User: The target is a Hedgehog/Intein (Hint) domain-containing protein from Defluviimonas.

Target sequence: MNDEHILSAVVEALSKSEAKAPPAPSKPERPRRSVEWTIGGFCDDARVTTSFGELPIQALRRRDPLRTVEGPLARVERVDRIQLDEAFLEQNPDAQPVRIQAGALGPNRPKTDVLVSPHQAVGVGQYGNDFRRARDLLDRPGVVRQPALGLSYYVFQCEAPATVEVEGLSIHVSP

Starting minibinder: QLLTRFYLDEGLPVEADLRDPAEAIREFREVVEEQGFPMEDLEFMREFFSGIRYIPEDSWDEDR

Here is the predicted structure of the unmutated complex.
């Protein structure tokens, strides 16, 4: 047995685990129930680019006209606020926000630090048109999971599909 | 619809709208009753929604 050292250590560990462990299930240990967080959104104070200036997302209302990459203004059709308390975030770390530091994704992308849902897709790349979820950007400098004591995610829809900006980050919105 | 996805004991994913947890629970209770899902799946869904609050737009501060 040319790998006796490694195999022996593995066999010993397995034997000890089996002998010392309480009756373990024969199946892999997985939660029988779980939740996948599939909600996007930005936290308070992220500013949305409107026809009349930069507006904090908590002040965004139905019918506000947003500037778009496509050119025509896109009117907000709906804004949803989802409030998550501390206990929820502790029990559901998949919902914890990502902080993206100013400039982490390129010049003025974002213009200032933002807290964003890990599910929120934002534009990256030289032109900000390569869309990636915030959780898929955690390997980059300046992009970190930042546990919160409680938060709100703001998600908005427009009357038609459009690309709008939040703190200089491009995002897709739809009806 | 603000949908999130539950993976439950029976293995099938269930999507629920965070904007109306009572409706989502009521609809899932019907599925539990019709298809014989464990009550623990319904209880898990109820516990999840206990820490989430959907804030209707008309309750927001009108000043801006």
């Amino acid at each position: 047995m040319n790998d006796e050292h490694i195999l022996s250590a593995v066999v010993e560990a397995l034997s000890k685990s089996e002998a010392k462990a309480p009756p373990a299930p024969s199946k892999p240990e997985r939660p029988r129930r779980s939740v996948e967080w599939t909600i996007g959104g930005f936290c308070d104070d992220a500013r949305v680019t409107t026809s009349f200036g930069e507006l904090p997302i908590q002040a965004l209302r139905r019918r506000d006209p947003l500037r778009t990459v496509e050119g025509p203004l896109a009117r907000v059709e709906r804004v949803d606020r989802i409030q998550l308390d501390e206990a929820f975030l502790e029990q559901n770390p998949d919902a914890q926000p990502v902080r993206i530091q100013a400039g982490a994704l390129g010049p003025n992308r974002p213009k200032t630090d933002v807290l964003v849902s890990p599910h929120q897709a934002v534009g990256v790349g030289q032109y900000g048109n390569d869309f990636r979820r915030a959780r898929d950007l955690l390997d980059r400098p300046g992009v970190v999971r930042q546990p919160a004591l409680g938060l709100s995610y703001y998600v908005f829809q427009c009357e038609a599909p459009a690309t709008v900006e939040v703190e200089g980050l491009s995002i897709h919105v739809s009806p | 619809q603000l949908l999130t996805r539950f993976y439950l004991d029976e293995g099938l994913p269930v999507e629920a709208d965070l904007r109306d947890p009572a409706e989502a629970i009521r609809e899932f209770r019907e599925v539990v009753e019709e298809q014989g899902f464990p009550m623990e799946d319904l209880e898990f869904m109820r516990e999840f929604f206990s820490g989430i609050r959907y804030i209707p737009e008309d309750s927001w501060d009108e000043d801006r």

Expert: Every structure and outcome here is a model's prediction, not a laboratory measurement.

User: With the starting design as the reference, can a variant with leucine in place of Tyr7 out-bind it?

Expert: No, it is predicted to fall far short, so the reference stays. Tyr7, in the binder's first strand, pairs its backbone with target Ser34 and hydrogen-bonds to Glu36. The variant has no reliable placement. Leucine cannot make that side-chain bond, though this hardly explains so large a loss.

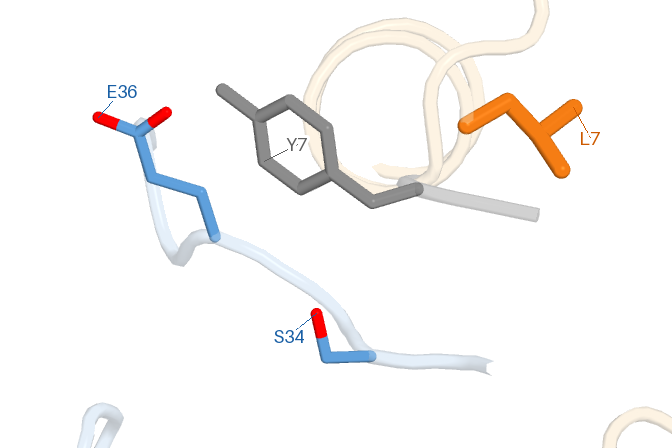
Leucine in place of Tyr7, overlaid on the earlier pose near Ser34 and Glu36, with the old side chain gray, the new orange and target residues blue. Throughout, dashed lines are the polar contacts of just the one model drawn; the text follows the consensus of the predictions, so the two can differ.

User: What is your best estimate for lysine in place of Glu40 and Tyr54, methionine in place of Ile55 and asparagine in place of Asp61?

Expert: Binding weakens greatly, by this estimate, and the reference stays. Binder Tyr54 hydrogen-bonds to target Arg78 and Asp80, Ile55 pairs with target Arg81, Asp61 bonds to target Arg61, and Glu40 only grazes target Arg33. The variant's position is uncertain. Lysines may be unwelcome beside these arginines, but no mutation is isolated.

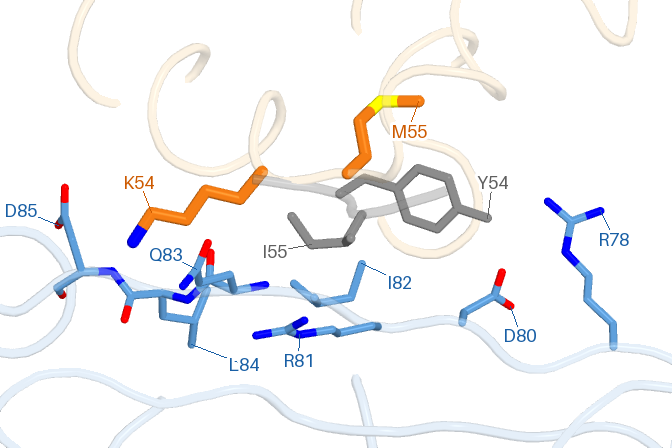
Lysine at 54 and methionine at 55, overlaid on the earlier pose near target Arg78, Asp80 and Arg81.

User: Should I expect a boost from isoleucine in place of Leu2, asparagine in place of Asp41, tryptophan in place of Arg53 and glycine in place of Asp61?

Expert: No, expect a steep decline; the reference stays. The mutations disturb Leu2's packing on target Asp80, Ile82 and Val155, Asp41's salt bridge with target Arg33, Arg53's hold on target Gln83, and the Asp61 loop. No dependable pose emerges to show which matters most.

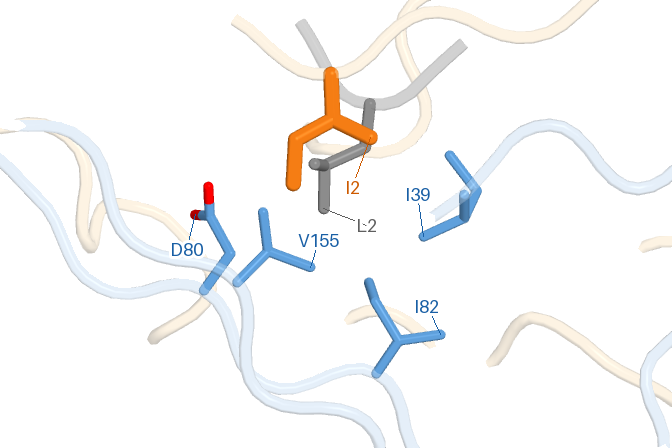
Isoleucine in place of Leu2, overlaid on the earlier pose near target Ile82 and Val155.

User: Would asparagine in place of Ile52 strengthen the grip?

Expert: No, the predicted grip is far weaker, and the reference stays. Ile52, in the binder's third strand, rests against target Leu84 and Phe88. The variant finds no convincing pose, probably because this hydrophobic patch offers a polar amide nothing to bond with.

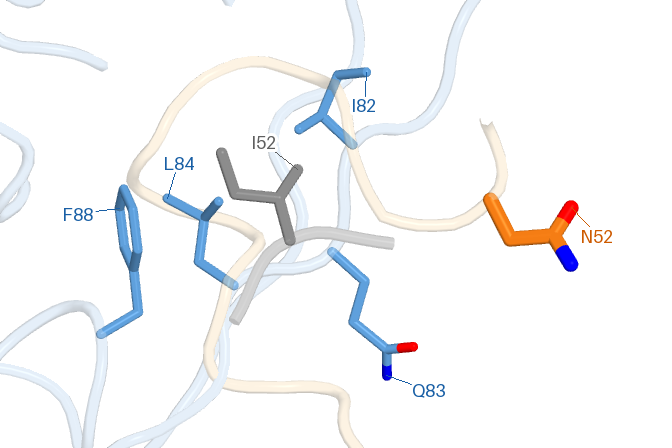
Asparagine in place of Ile52, overlaid on the earlier pose near target Leu84 and Phe88.

User: Can valine in place of Thr4 beat the reference?

Expert: Yes, it is predicted to, and it becomes the reference. Thr4, in the first strand, hydrogen-bonds to the backbone of target Glu36. Valine has the same branched shape, with a methyl replacing the hydroxyl, and instead nestles against target Val35, Trp37 and Ile39. That hydrophobic burial apparently outweighs the lost bond and small losses at binder Arg53, Tyr54 and Asp61.

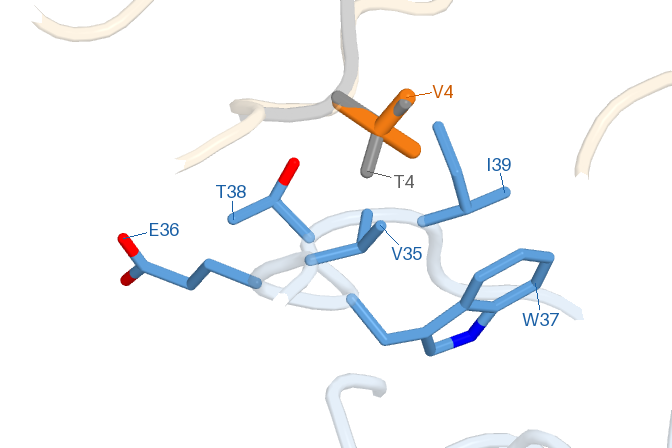
Valine in place of Thr4 near target Val35, Trp37 and Ile39, with the old binder overlaid on the new pose.

User: Does glutamate in place of Asp9 strengthen, weaken or preserve binding?

Expert: Preserves it, by this estimate, so the reference stays. Asp9, in a binder loop, forms salt bridges with target Arg32 and Arg33 and a backbone bond with Arg32. The longer glutamate keeps only the Arg32 salt bridge, at no evident cost.

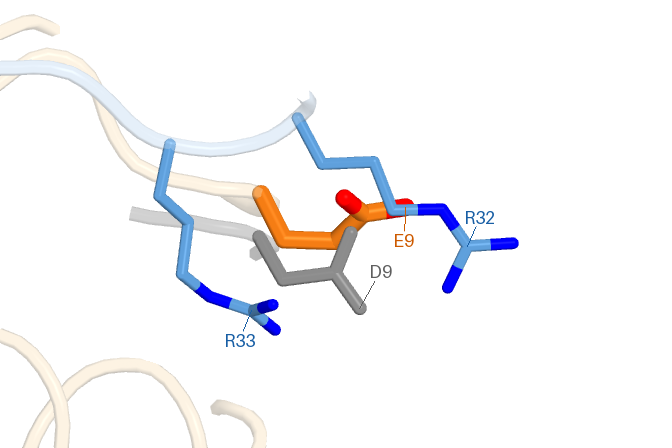
Glutamate in place of Asp9 beside target Arg32 and Arg33.

User: Should I expect methionine in place of Asp9 to boost binding?

Expert: No, expect no change, and keep the reference. Methionine gives up the salt bridges and simply lies against target Arg33. Since a neutral side chain does as well, the charge here seems dispensable.

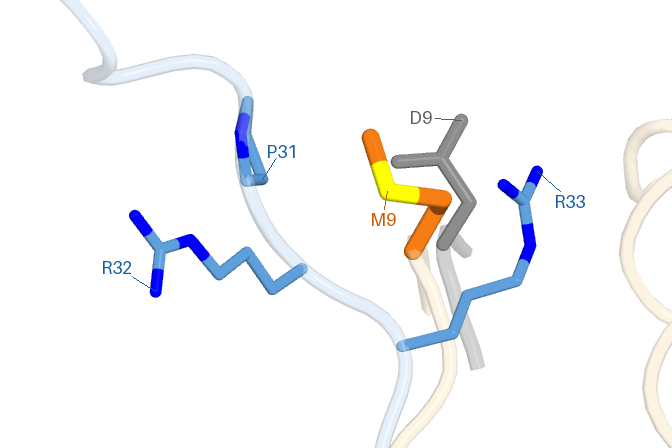
Methionine in place of Asp9 beside target Pro31, Arg32 and Arg33.

User: Would arginine in place of Glu27 tighten the grip?

Expert: No, predicted binding stays roughly where it is, as does the reference. Neither residue, in the binder's first helix, makes lasting contact with the target. Binder Arg64 gains a bond to the backbone of target Ala59, without noticeable benefit.

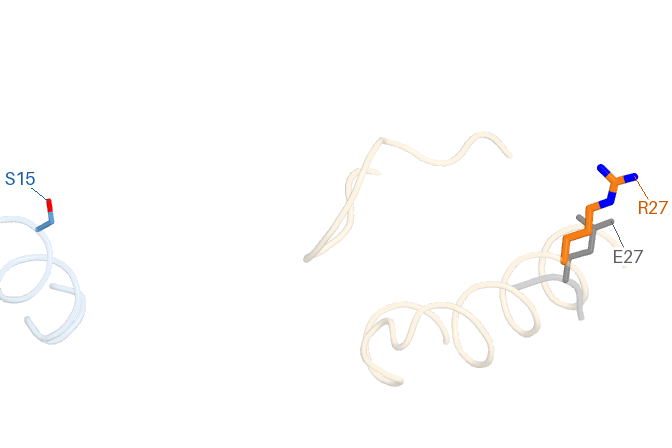
Arginine in place of Glu27, with target Ser15.

User: Can a variant with threonine in place of Arg5, histidine in place of Phe6, aspartate in place of Glu40 and lysine in place of Gly51 out-bind the reference?

Expert: No, it falls far short in the prediction and is dropped. Thr5 keeps its backbone pairing with target Glu36 but loses the salt bridge. His6 puts a more polar ring on target Val35, and Asp40 remains peripheral. Lys51 reaches target Phe88 and Gln91 but forfeits glycine's backbone bond to Asp85, while binder Phe48 leaves target Trp37. Any of these could contribute.

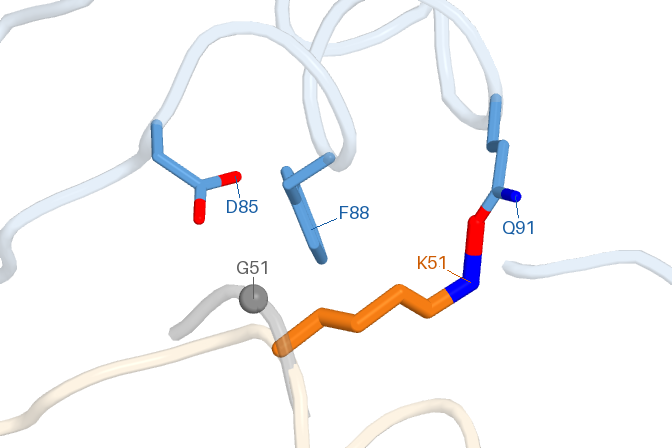
Lysine in place of Gly51 near target Asp85, Phe88 and Gln91.

User: How do you estimate binding responds to asparagine in place of Glu27 and Arg64, glutamate in place of Gln35 and glutamine in place of Glu62?

Expert: It is preserved, by this estimate, and the reference stays. Binder positions 27, 35 and 62 have no persistent target contact before or after. Binder Arg64 only brushes target Ala59 in the reference, so asparagine has little to lose.

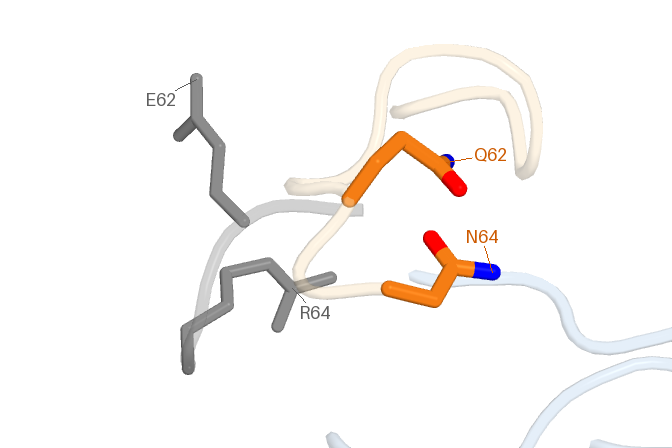
Asparagine at 64 and glutamine at 62, with the old binder overlaid on the new pose and no target residue close enough to draw.

User: Is a boost likely from histidine in place of Tyr54?

Expert: No, expect no change; the reference stays. Histidine loses tyrosine's hydrogen bond to target Arg78, but keeps the one to Asp80 and packs against Asp80 and Ile82. A smaller ring that can hydrogen-bond seems sufficient.

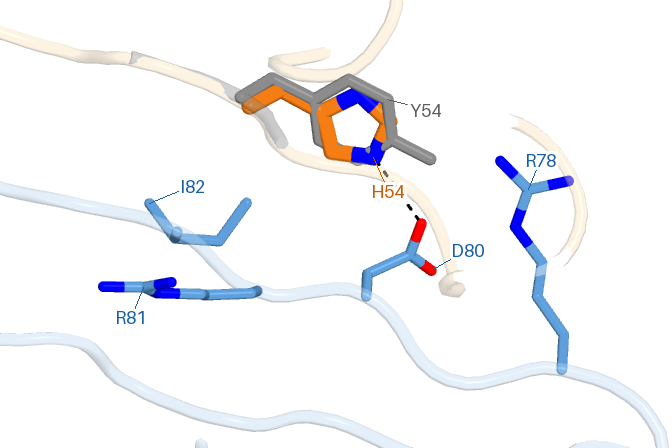
Histidine in place of Tyr54 near target Arg78, Asp80 and Ile82.

User: Would histidine in place of Leu2 and Arg53, glutamine in place of Asp9 and tyrosine in place of Gln35 strengthen the grip?

Expert: No, the modelled grip weakens, and the reference stays. His2 hydrogen-bonds to target Asp80 but abandons leucine's packing on Ile39, Ile82 and Val155. Gln9 loses the salt bridges, His53 still pairs with target Gln83, and Tyr35 makes no regular contact. The binder shifts, taking its Leu18 off target Trp37. Lost hydrophobic packing is a plausible but unproven cause.

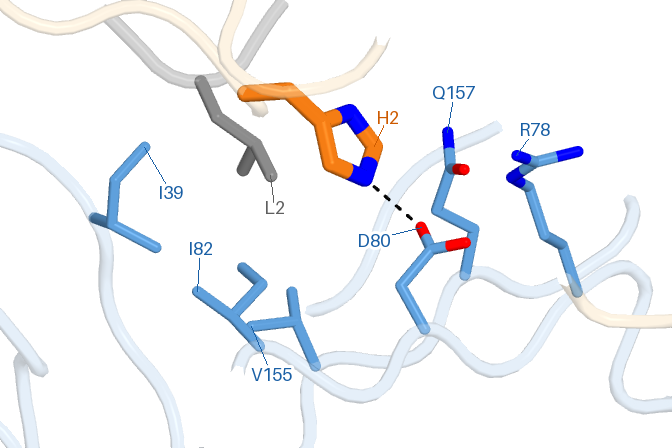
Histidine in place of Leu2 near target Ile39, Asp80, Ile82 and Val155.

User: Can leucine in place of Glu34 outdo the reference?

Expert: No, the prediction is a tie, so the reference stays. Neither side chain at this first-helix position engages the target consistently, leaving the added hydrophobic surface without a partner.

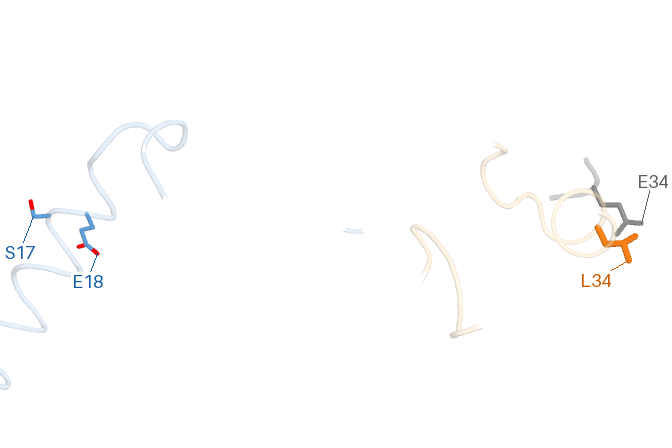
Leucine in place of Glu34, with target Ser17 and Glu18.

User: What is your estimate for aspartate in place of Leu3 and Glu10, threonine in place of Leu12 and proline in place of Phe48?

Expert: Binding weakens sharply, by this estimate, with no trustworthy pose, and the reference stays. Leu3 bonds through its backbone to target Thr38, while binder positions 10 and 12 lie outside the interface. Phe48 sits against target Val35, Trp37, Phe88 and Asn92. Proline removes that ring and may break the binder's second helix, making it the leading suspect, though it is not tested alone.

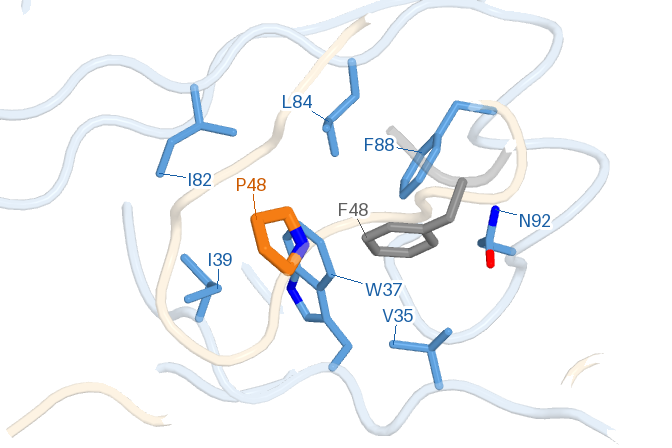
Proline in place of Phe48, overlaid on the earlier pose near target Val35, Trp37 and Phe88.

User: Should I expect a boost from valine in place of Tyr7, methionine in place of Pro13, tyrosine in place of Glu57 and lysine in place of Arg64?

Expert: No, expect no change, and keep the reference. The binder shifts, and Val7 retains the pairing with target Ser34 without the Glu36 bond. Tyr57 keeps glutamate's bond to target Arg62 and adds packing on Arg62, Arg78 and Val79. Met13 and Lys64 contribute little contact. Gains may offset losses, but Tyr7's hydroxyl is evidently not always required.

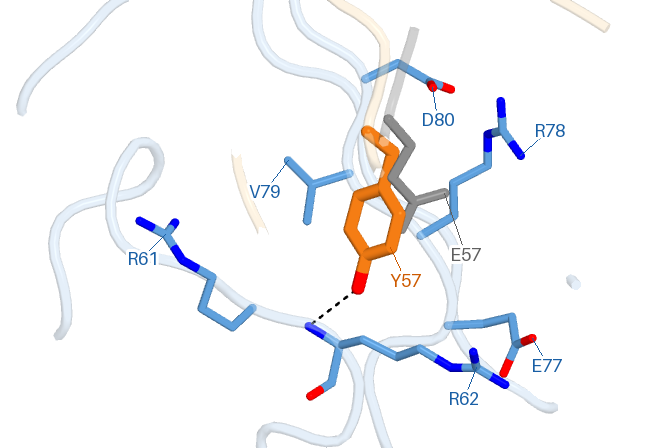
Tyrosine in place of Glu57 near target Arg62, Arg78 and Val79.

User: Would phenylalanine in place of Trp60 strengthen the grip?

Expert: Yes, it strengthens predicted binding and becomes the reference. In the binder's closing loop, phenylalanine keeps tryptophan's contacts with target Arg61, Val79, Arg81 and Tyr154, losing only Asp80. The smaller ring may let its neighbours settle: binder Asp61 and Arg64 bond to target Arg61 and Ala59 respectively, and Tyr54 regains target Ile82.

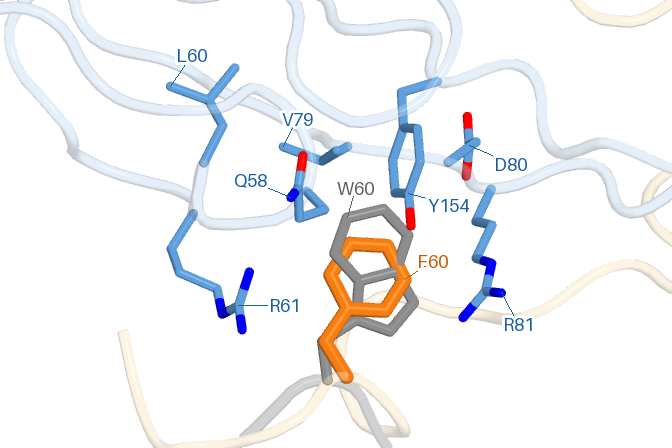
Phenylalanine in place of Trp60 among target Arg61, Val79, Arg81 and Tyr154.

User: Can a variant with serine in place of Leu3 and Ile55, phenylalanine in place of Leu8 and glutamate in place of Asp9 out-bind the reference?

Expert: Yes, it can in the prediction, and the whole set carries forward. Ser3 and Ser55 keep their backbone bonds to target Thr38 and Arg81, although Ser55 no longer reaches Gln83. Phe8 lies against target Arg33, which leucine only skims. Glu9 moves from target Arg33 to Arg32, making a salt bridge and a backbone bond, and binder Glu57 gains backbone pairing with target Val79. Extended pairing may help, but no mutation earns individual credit, and Glu9 alone ties in an earlier step.

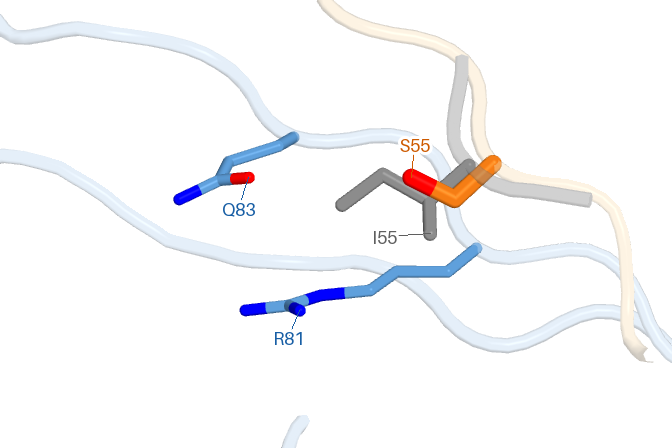
Serine in place of Ile55 beside target Arg81 and Gln83.

User: What do you estimate for leucine in place of Ser3 and Phe8, phenylalanine in place of Tyr7 and arginine in place of Tyr54?

Expert: Binding weakens greatly, by this estimate, and the reference stays. Leu3 keeps the bond to target Thr38, but Leu8 largely lets go of Arg33, and Phe7 cannot bond to Glu36. Arg54 forms a salt bridge with target Asp80, yet loses Ile82 and sits near the like-charged Arg78. Binder Gly51 also loses its bond to target Asp85. Repulsion would fit the earlier lysine result at 54, but both come with other mutations.

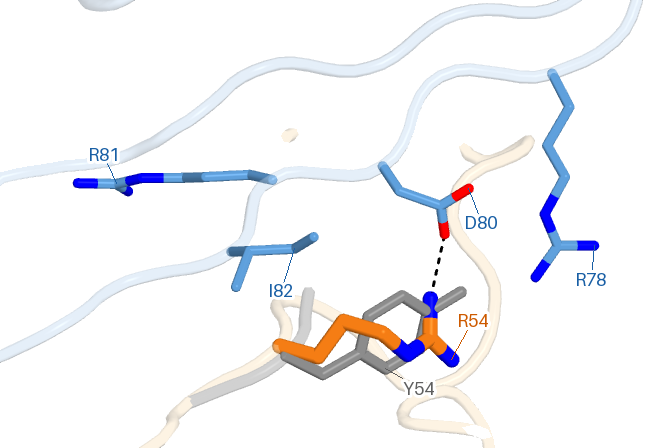
Arginine in place of Tyr54 near target Arg78, Asp80 and Ile82.

User: Which design comes out best, and what does this target want?

Expert: The best carries Ser3, Val4, Phe8, Glu9, Ser55 and Phe60, and is predicted to bind far better than the start.

Final sequence: QLSVRFYFEEGLPVEADLRDPAEAIREFREVVEEQGFPMEDLEFMREFFSGIRYSPEDSFDEDR

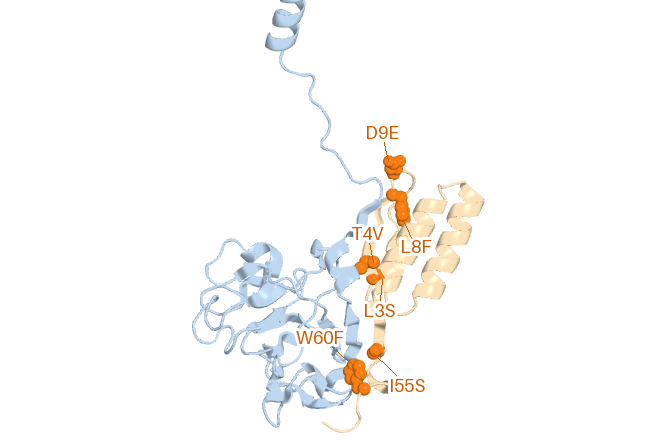
The final complex, with the target pale blue, the binder pale orange and side chains that differ from the start as orange spheres.

The predictions favor a binder that pairs its backbone along two target stretches, Arg32 to Thr38 and Val79 to Asp85, and anchors them with hydrophobic side chains. Single mutations give the clearest evidence: valine at binder position 4 against target Val35, Trp37 and Ile39; isoleucine at 52 against Leu84 and Phe88; and phenylalanine rather than tryptophan at 60, beside Val79 and Tyr154. Binder position 54 accepts tyrosine or histidine facing target Asp80, and tyrosine is the safest choice at 7.

Combined mutations more tentatively support keeping the binder's Leu2, Arg5, Phe6, Phe8, Phe48 and Gly51. Binder positions 9, 27 and 34 tolerate the changes tried, and serine is accepted at 3 and 55, where the backbone does the bonding.

The predictions argue against asparagine at 52 and leucine at 7 and, less certainly, against proline at 48, histidine at 2 and a positive charge at 54 beside target Arg78.